Interviewer: The target is a DUF411 domain-containing protein.

Target sequence: MTKHDLSRRTVLALVAGCLASAPLRAAAPVAITVVKDPDCGCCEAWIDILRADGFAVTTQVIDYDALQALKGQSGIPEPMRSCHTARVEGYVIEGHVPPADIRRLLAERPAALGLAVPGMPLGAPGMGPEDQREAYDVHLITADGQTRIFAHYDAA

Starting minibinder sequence: QQEYHFRDKAEARRFYQRAYQMYQEYGDGDLLFLLREMQRGMEEGDLEEFGKDVRRFMALLEELEQ

The predicted pose of the binder on its target:
Amino acid sequence: MTKHDLSRRTVLALVAGCLASAPLRAAAPVAITVVKDPDCGCCEAWIDILRADGFAVTTQVIDYDALQALKGQSGIPEPMRSCHTARVEGYVIEGHVPPADIRRLLAERPAALGLAVPGMPLGAPGMGPEDQREAYDVHLITADGQTRIFAHYDAA
Amino acid sequence: QQEYHFRDKAEARRFYQRAYQMYQEYGDGDLLFLLREMQRGMEEGDLEEFGKDVRRFMALLEELEQ
């Protein structure tokens, strides 16, 4: 090793040491609260998908009538409603919304109530086999209660 | 892939009643949600939408039976 190689390694080590003193940490998991019916099987599958994607999921179990009242109080338009309702960082997530779309929402931070996948489309995350997916949209619910397409998924 | 088509409300109602009986064996909240959607489509005469909800119901039921 030459004097220049040793000097270069010493400089790189000092620079790397300064950079290495900054903590390289995994981002804290995104916390999401899912409000569901007691016997919701597809909700459980959706929750599993969120956890596998790295979300920290907490569940709240309430009866059907209380859940319907919560959807109304949250401002979720009736055509946008699904079987479960979640909340993440001030946004509503209604139904079987793909994790990637939740992450895109949190990156873009639009002025909106949140996202919805209305009903229970076959092949949405946690809703039956993906190879039988029907076409469906993820809707953005804007602050005025209107909706627009946030993401589209073709039929399988 | 299963497709479900219904010719009239009477046919849809007979299927709805059977689906409700299947639900009672499981008590699953997702099945209940789909029954509510099926009931709405049946009562409104939207037989195309009813058929889509039937497909969703039957696919979920099949998974629960596994």
């Amino acid at each position: 090793m030459t004097k220049h190689d040793l000097s270069r390694r010493t400089v790189l080590a000092l620079v790397a040491g300064c950079l290495a003193s900054a903590p390289l940490r995994a981002a804290a998991p995104v916390a999401i609260t899912v409000v569901k019916d007691p016997d919701c099987g597809c909700c459980e599958a959706w929750i599993d998908i969120l956890r596998a994607d790295g979300f920290a999921v907490t569940t709240q179990v309430i009866d059907y009538d209380a859940l319907q009242a919560l959807k109304g109080q949250s401002g979720i338009p009736e055509p946008m409603r699904s079987c479960h309702t979640a909340r993440v960082e001030g946004y509503v997530i209604e139904g079987h919304v793909p994790p990637a779309d939740i992450r895109r929402l949190l990156a873009e931070r639009p002025a909106a109530l949140g996202l919805a996948v209305p009903g229970m489309p076959l092949g949405a995350p946690g809703m039956g086999p993906e190879d039988q997916r029907e076409a469906y949209d993820v809707h953005l619910i804007t602050a005025d209660g209107q909706t627009r397409i946030f993401a589209h998924y073709d039929a399988a | 892939q299963q497709e479900y088509h219904f010719r009239d409300k009477a046919e849809a109602r007979r299927f709805y009643q059977r689906a409700y009986q299947m639900y009672q064996e499981y008590g699953d909240g997702d099945l209940l949600f789909l029954l509510r959607e099926m009931q709405r489509g049946m009562e409104e005469g939207d037989l195309e939408e009813f058929g889509k909800d039937v497909r969703r119901f039957m696919a979920l039921l099949e998974e629960l039976e596994q």

Every structure and outcome here is a computed prediction, with nothing measured at the bench.

The first trial makes the binder replacements Gly27Asn/Arg55Gly. What do the old residues touch, and what happens?

Designer: Gly27, in a loop, grazes target Asp39. Arg55, in helix 3, rests against target Leu122 and hydrogen-bonds to the backbone of target Gln132. The pair ranks far worse, so the starting design remains the incumbent, the best so far. No reliable bound arrangement emerges. The loop may need glycine's flexibility, or a new glycine may loosen helix 3, but the effects cannot be separated.

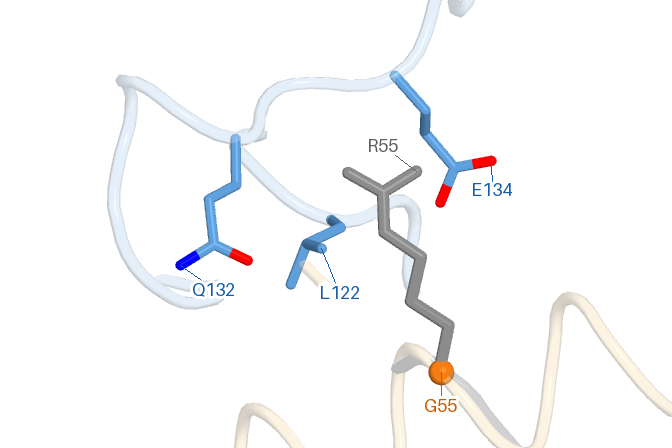
Arg55Gly is overlaid on the earlier pose near target Leu122, Gln132 and Glu134, with the old side chain gray, the new residue orange and target residues blue. Dashes in these pictures mark polar contacts in a single prediction; the description keeps to bonds found in a majority of the models.

Interviewer: What about Leu34Gly/Arg56Met?

Designer: Leu34, in helix 2, touches target Met120, while Arg56, in helix 3, meets target Pro121 and forms a salt bridge with target Glu134. These replacements are predicted to destabilize the complex severely and are dropped. The binder can no longer be placed with confidence. Losing a hydrophobic side chain, losing a charge pair or putting glycine in a helix could each contribute.

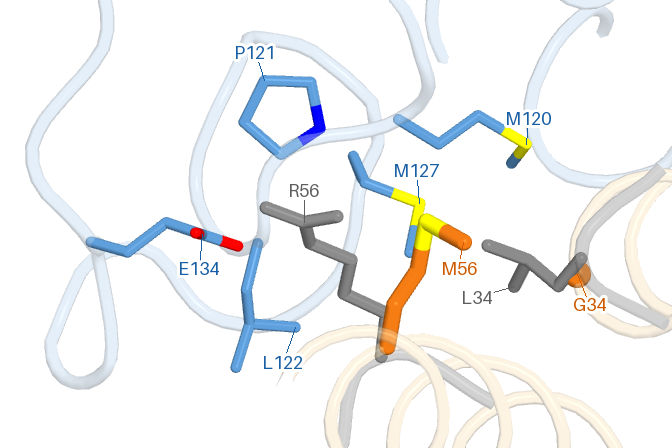
Leu34Gly/Arg56Met is overlaid on the earlier pose beside target Met120, Pro121, Leu122, Met127 and Glu134.

Interviewer: How does Asp28Ala fare?

Designer: This loop aspartate hydrogen-bonds to the backbone of target Gly41. With alanine, the modelled interface improves greatly, and the variant becomes the incumbent. Ala28 only brushes target Asp39, but binder Leu32 now reaches target Tyr64, and binder Arg56 and Leu60 reach target Met127. Binder Asp30 loses touch with target Met120. Removing a negative charge near the target's Asp39 may let the binder settle more favorably, outweighing the lost hydrogen bond.

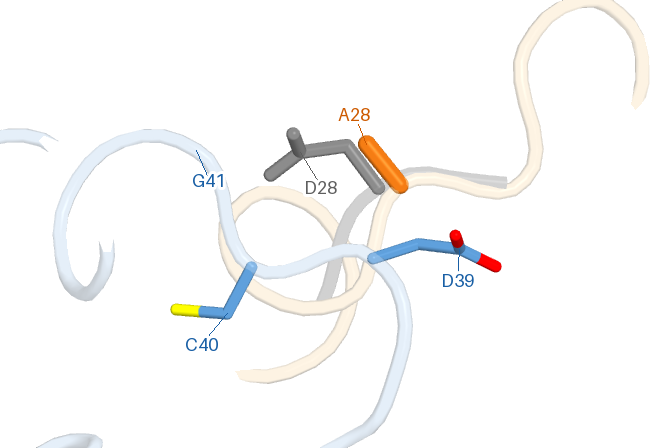
Asp28Ala is shown with target Asp39, Cys40 and Gly41.

Interviewer: What does Ala59Tyr do?

Designer: Ala59, in helix 3, hardly reaches target Leu122. Tyrosine ranks far better and is carried forward. It lies against target Leu122, Met127, Gly128 and Pro129, while binder Asp30 and Arg56 pick up contact with target Met120. The broad aromatic ring probably covers a largely nonpolar patch that alanine's methyl group leaves open.

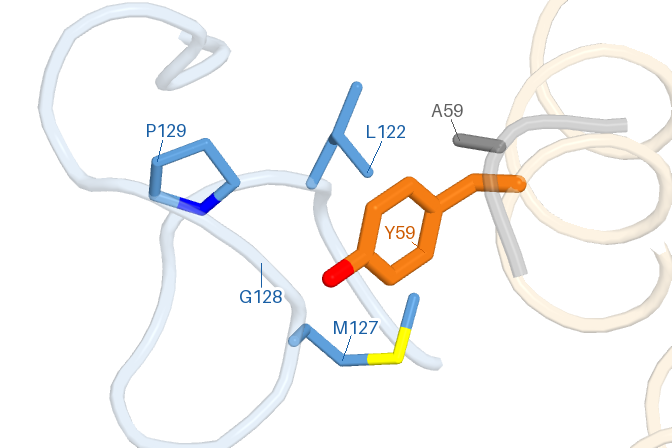
Ala59Tyr appears beside target Leu122, Met127, Gly128 and Pro129.

Interviewer: And the charge reversals Glu25Lys/Arg36Glu?

Designer: Glu25, in helix 1, has no lasting contact with the target, while Arg36, in helix 2, leans on target Tyr64. Together the replacements are expected to help, and both join the incumbent. Lys25 stays off the target, while Glu36 keeps the Tyr64 contact and adds a hydrogen bond to it. Binder Tyr59 gains a hydrogen bond to the backbone of target Gly128 and leaves target Pro129. A carboxylate is a good partner for a tyrosine hydroxyl, which may explain the gain, though neither replacement is tested alone.

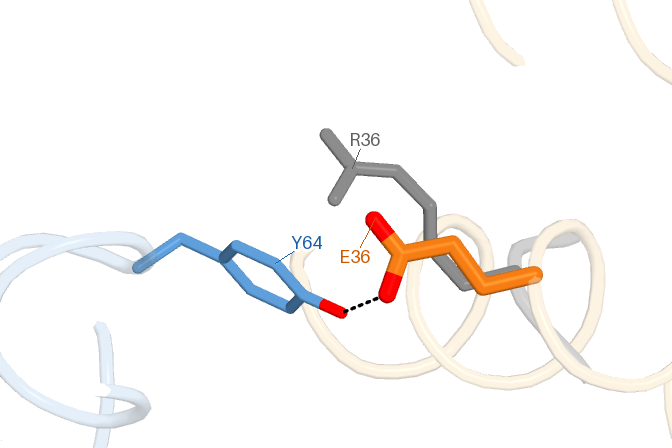
Arg36Glu is shown next to target Tyr64.

Interviewer: What comes of Arg40Lys/Val54Ala?

Designer: Neither Arg40 in helix 2 nor Val54 in helix 3 consistently touches the target. The variant ranks about level with the incumbent and is not kept. Lys40 forms a salt bridge with target Glu78, and binder Leu60 meets target Cys42, yet these contacts bring no evident benefit. An exposed charge pair may gain little over its interactions with water.

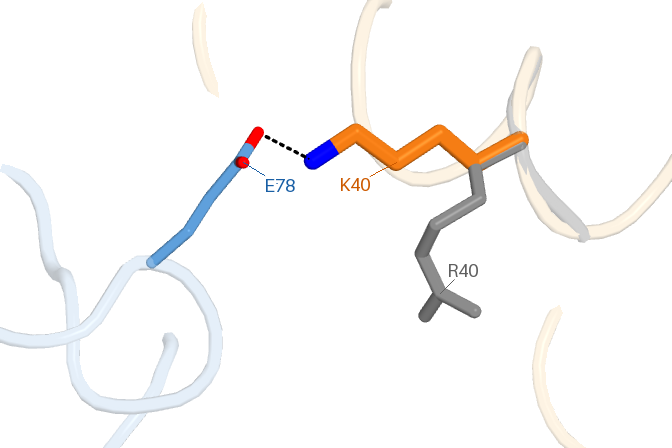
Arg40Lys is drawn with target Glu78.

Interviewer: How about Arg7Gln/Arg40Lys?

Designer: Arg7 sits in a binder loop and, like Arg40, has no regular partner on the target. Predicted binding is essentially unchanged, so the incumbent stays. Neither new residue engages the target, which suggests that the earlier Lys40 salt bridge is not dependable.

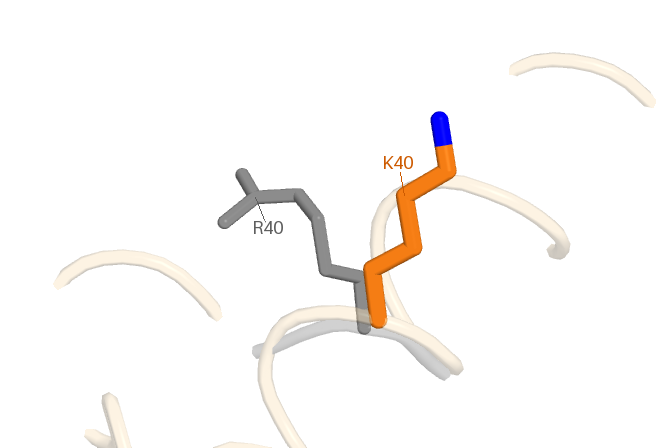
Arg40Lys is shown with no target residue near enough to draw.

Interviewer: What happens with Arg56Leu?

Designer: In the incumbent, Arg56 lies along target Met120 and Met127 and pairs with target Glu134. Leucine is expected to reduce affinity sharply and is rejected. It touches only target Leu122. Binder Arg55 takes over the salt bridge but gives up its own contact with Leu122. Arginine seems to suit position 56 because its long chain can lie against the methionines while its charged tip reaches the glutamate. The shorter, neutral leucine cannot do both jobs.

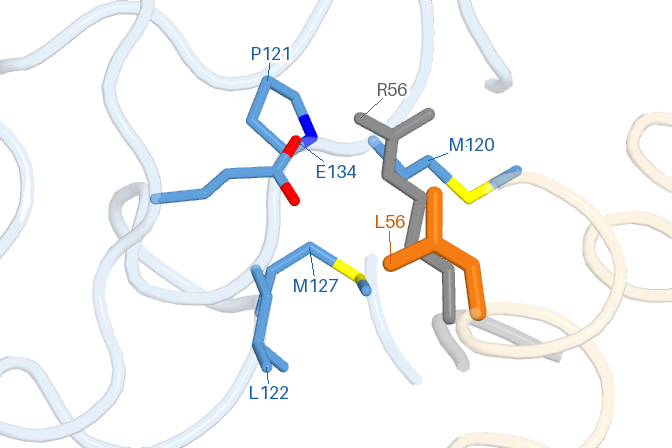
Arg56Leu appears among target Met120, Pro121, Leu122, Met127 and Glu134.

Interviewer: And Met22Leu?

Designer: Met22, in helix 1, lies outside the interface. The ranking hardly moves, and methionine stays. Leucine is also out of contact, so this exchange of hydrophobic side chains probably leaves the binding face as it is.

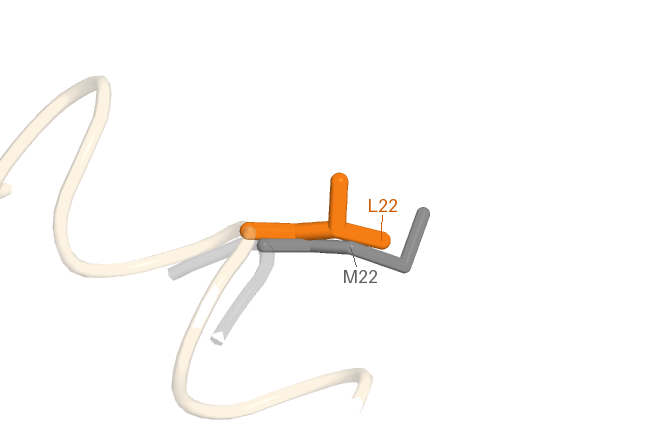
Met22Leu is pictured without any target residue in drawing range.

Interviewer: What does the trial of Ala28Arg/Phe33Met show?

Designer: Ala28 now rests against target Asp39, and Phe33, in helix 2, against target Arg81, Ser82 and Met120. The modelled interface deteriorates, so neither replacement is retained. Arg28 still touches Asp39, without forming a salt bridge. Met33 keeps Ser82 and Met120 but trades Arg81 for target Cys83. Binder Gly29 loses its backbone hydrogen bonds to target Asp37 and Asp39, and binder Asp30 loses its bond to the backbone of target Cys42, although binder Arg55 gains one to the backbone of target Gln132. Either a bulkier loop residue or the missing aromatic ring could be unseating the start of helix 2.

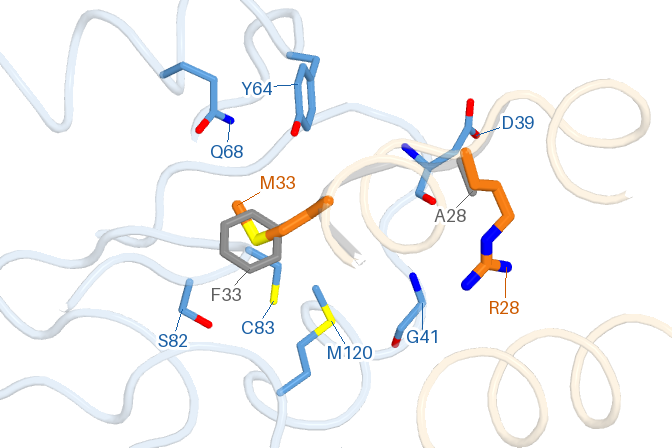
Ala28Arg/Phe33Met is shown with target Asp39, Gly41, Tyr64, Gln68, Ser82, Cys83 and Met120.

Interviewer: How does Gln24Glu/Gln39Glu compare?

Designer: These binder glutamines, in helices 1 and 2, make no sustained target contact. The pair is expected neither to help nor to hurt, and is set aside. The glutamates find no partners either, so their added charge probably matters little here.

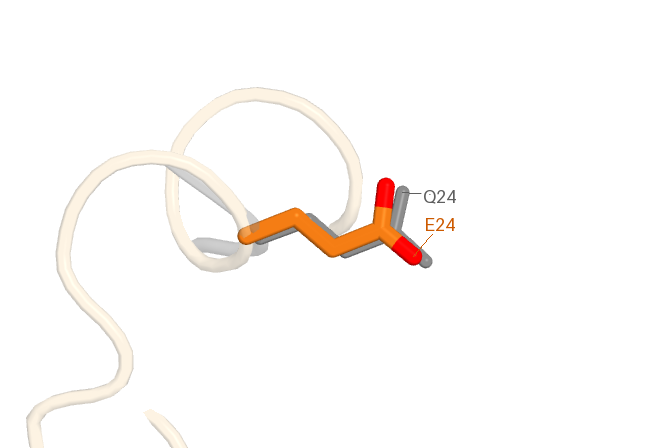
Gln24Glu is shown with no target residue close enough to include.

Interviewer: What about Gln17Glu/Glu62Asp?

Designer: Gln17 in helix 1 and Glu62 in helix 3 are both off the contact surface. The result is roughly a tie, leaving the incumbent in place. Neither the added charge nor the shortened acid creates a contact, which fits the outcome.

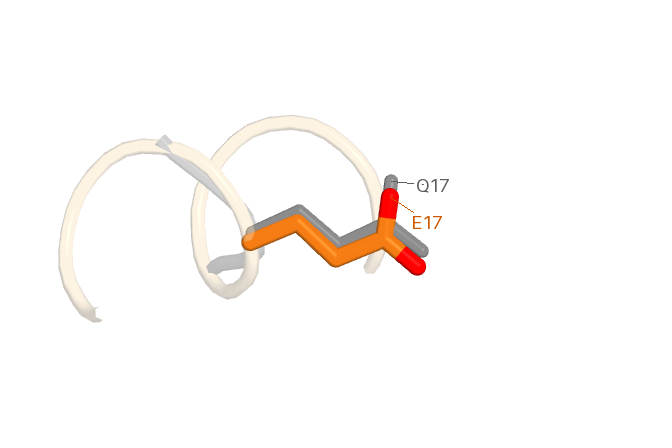
Gln17Glu appears with the target beyond drawing range.

Interviewer: And Arg40Lys/Gly41Ala?

Designer: Both binder residues lie in helix 2 without a steady hold on the target. The complex is predicted to be about as stable as before, and the pair is not adopted. Neither new side chain engages the target. Alanine generally favors a helix more than glycine does, but no such benefit shows in this ranking.

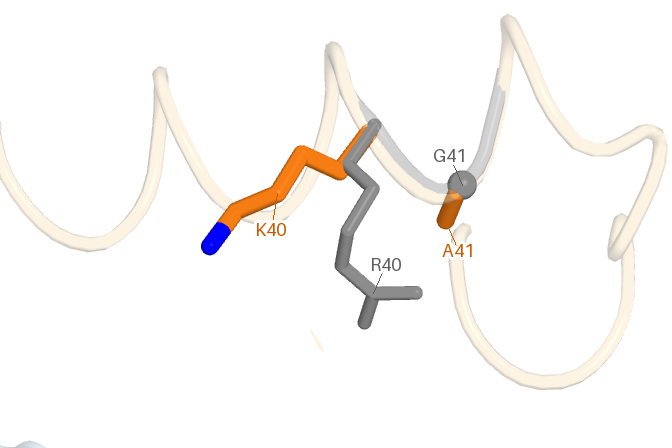
Arg40Lys/Gly41Ala is drawn with no target residue close by.

Interviewer: What is the effect of Leu32Val?

Designer: Leu32, in helix 2, sits against target Tyr64. Valine is expected to hurt, so leucine stays. Val32 still touches that tyrosine, and the contacts alone do not explain the decline. Valine is shorter and branches nearer the backbone, so it may fit the ring less snugly or support the helix less well.

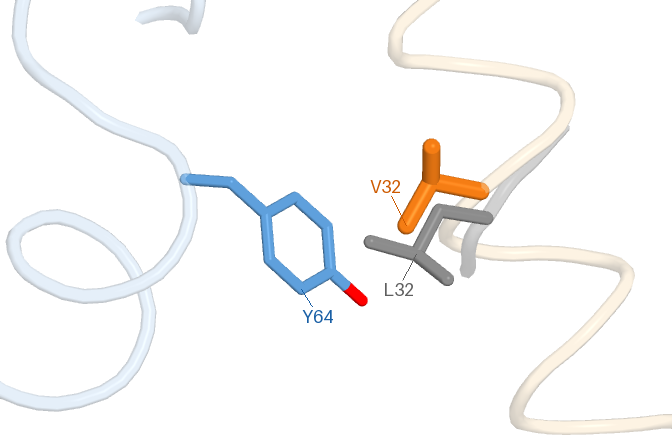
Leu32Val is shown beside target Tyr64.

Interviewer: What does Gln24Glu do by itself?

Designer: Gln24 has no stable target partner, and the variant ranks much like the incumbent, which is retained. Glu24 also makes no contact. In agreement with the paired trial, this helix 1 position appears to accept either an amide or an acid.

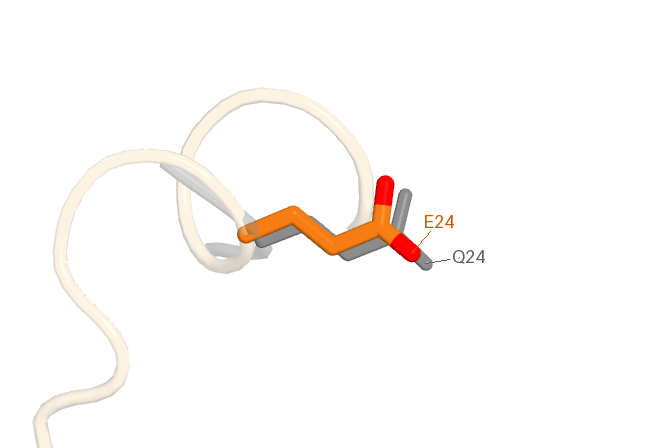
Gln24Glu is pictured with no target residue near enough to show.

Interviewer: How does Arg13Glu/Arg40Lys turn out?

Designer: Neither Arg13, in helix 1, nor Arg40 keeps contact with the target. Expected affinity is about the same, and both arginines stay. The new residues form no persistent contacts, so even a charge reversal seems tolerable at binder position 13.

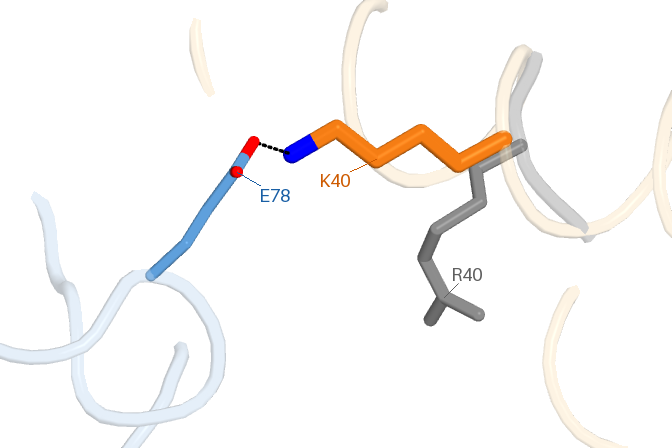
Arg40Lys appears with target Glu78.

Interviewer: And Ala19Met?

Designer: Ala19, in helix 1, does not engage the target. The modelled interface holds steady, and the incumbent is unchanged. Methionine finds no target partner either, suggesting that extra hydrophobic bulk offers little where it covers no target surface.

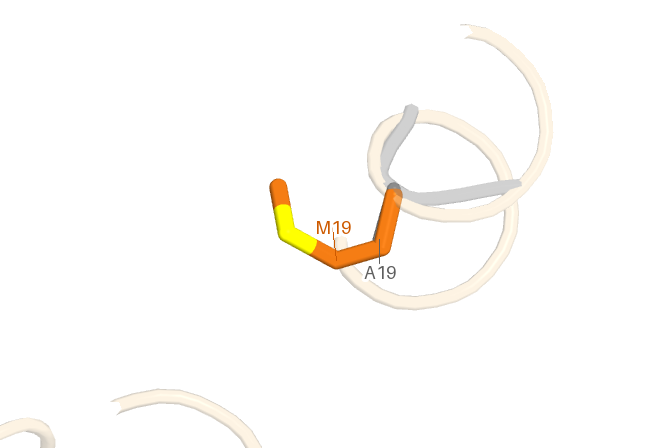
Ala19Met is shown with no target residue within drawing distance.

Interviewer: What happens with Arg55Asn?

Designer: Arg55 lies against target Leu122. Asparagine ranks about the same and is not taken forward. It only skims Leu122, while binder Arg56 gains contact with that residue, perhaps compensating. Arginine therefore looks dispensable at position 55. The large loss with Gly27Asn/Arg55Gly may owe more to glycine in the helix or to the loop replacement.

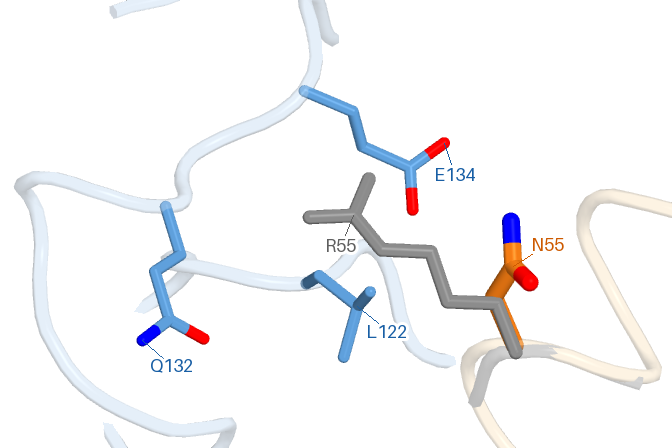
Arg55Asn is drawn with target Leu122, Gln132 and Glu134.

Interviewer: Which design ranks best overall?

Designer: The one carrying Glu25Lys/Asp28Ala/Arg36Glu/Ala59Tyr. It ranks far better than the start, and its interface is predicted with confidence.

Final sequence: QQEYHFRDKAEARRFYQRAYQMYQKYGAGDLLFLLEEMQRGMEEGDLEEFGKDVRRFMYLLEELEQ

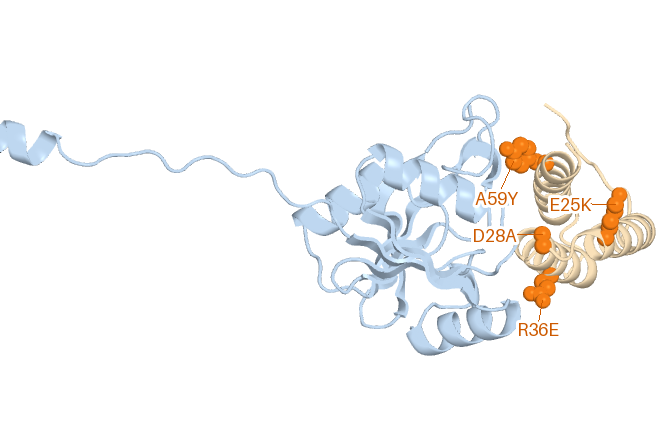
The whole final complex has the target in pale blue and the binder in pale orange, with side chains that differ from the start as orange spheres.

Interviewer: What does this target want from a binder?

Designer: The predictions favor an interface built from helix 2, the loop before it and helix 3. At binder position 28, small, neutral alanine is preferred to aspartate beside target Asp39. Next to it, binder Gly29 hydrogen-bonds through its backbone to target Asp37 and Asp39, and binder Asp30 bonds to the backbone of target Gly41 and Cys42, although neither binder position is varied.

Along helix 2, they favor leucine over valine at 32, against target Tyr64. Binder Glu36 offers a hydrogen bond to the same tyrosine, with its benefit seen only alongside Lys25. Binder Phe33 and Leu34 provide hydrophobic cover for target Met120, though their importance is inferred only from paired replacements.

On helix 3, they favor a large aromatic side chain, tyrosine, at 59 over target Leu122, Met127 and Gly128, with binder Leu60 also meeting Met127. Position 56 is best served by a long, positive arginine that spans target Met120, Met127 and Glu134, while position 55 is more forgiving.

The predictions argue against a purely hydrophobic residue at 56 and, less certainly, against new glycines in the contacting helices or bulkier residues in the loop. Replacements confined to positions off the binding face are expected to make little difference.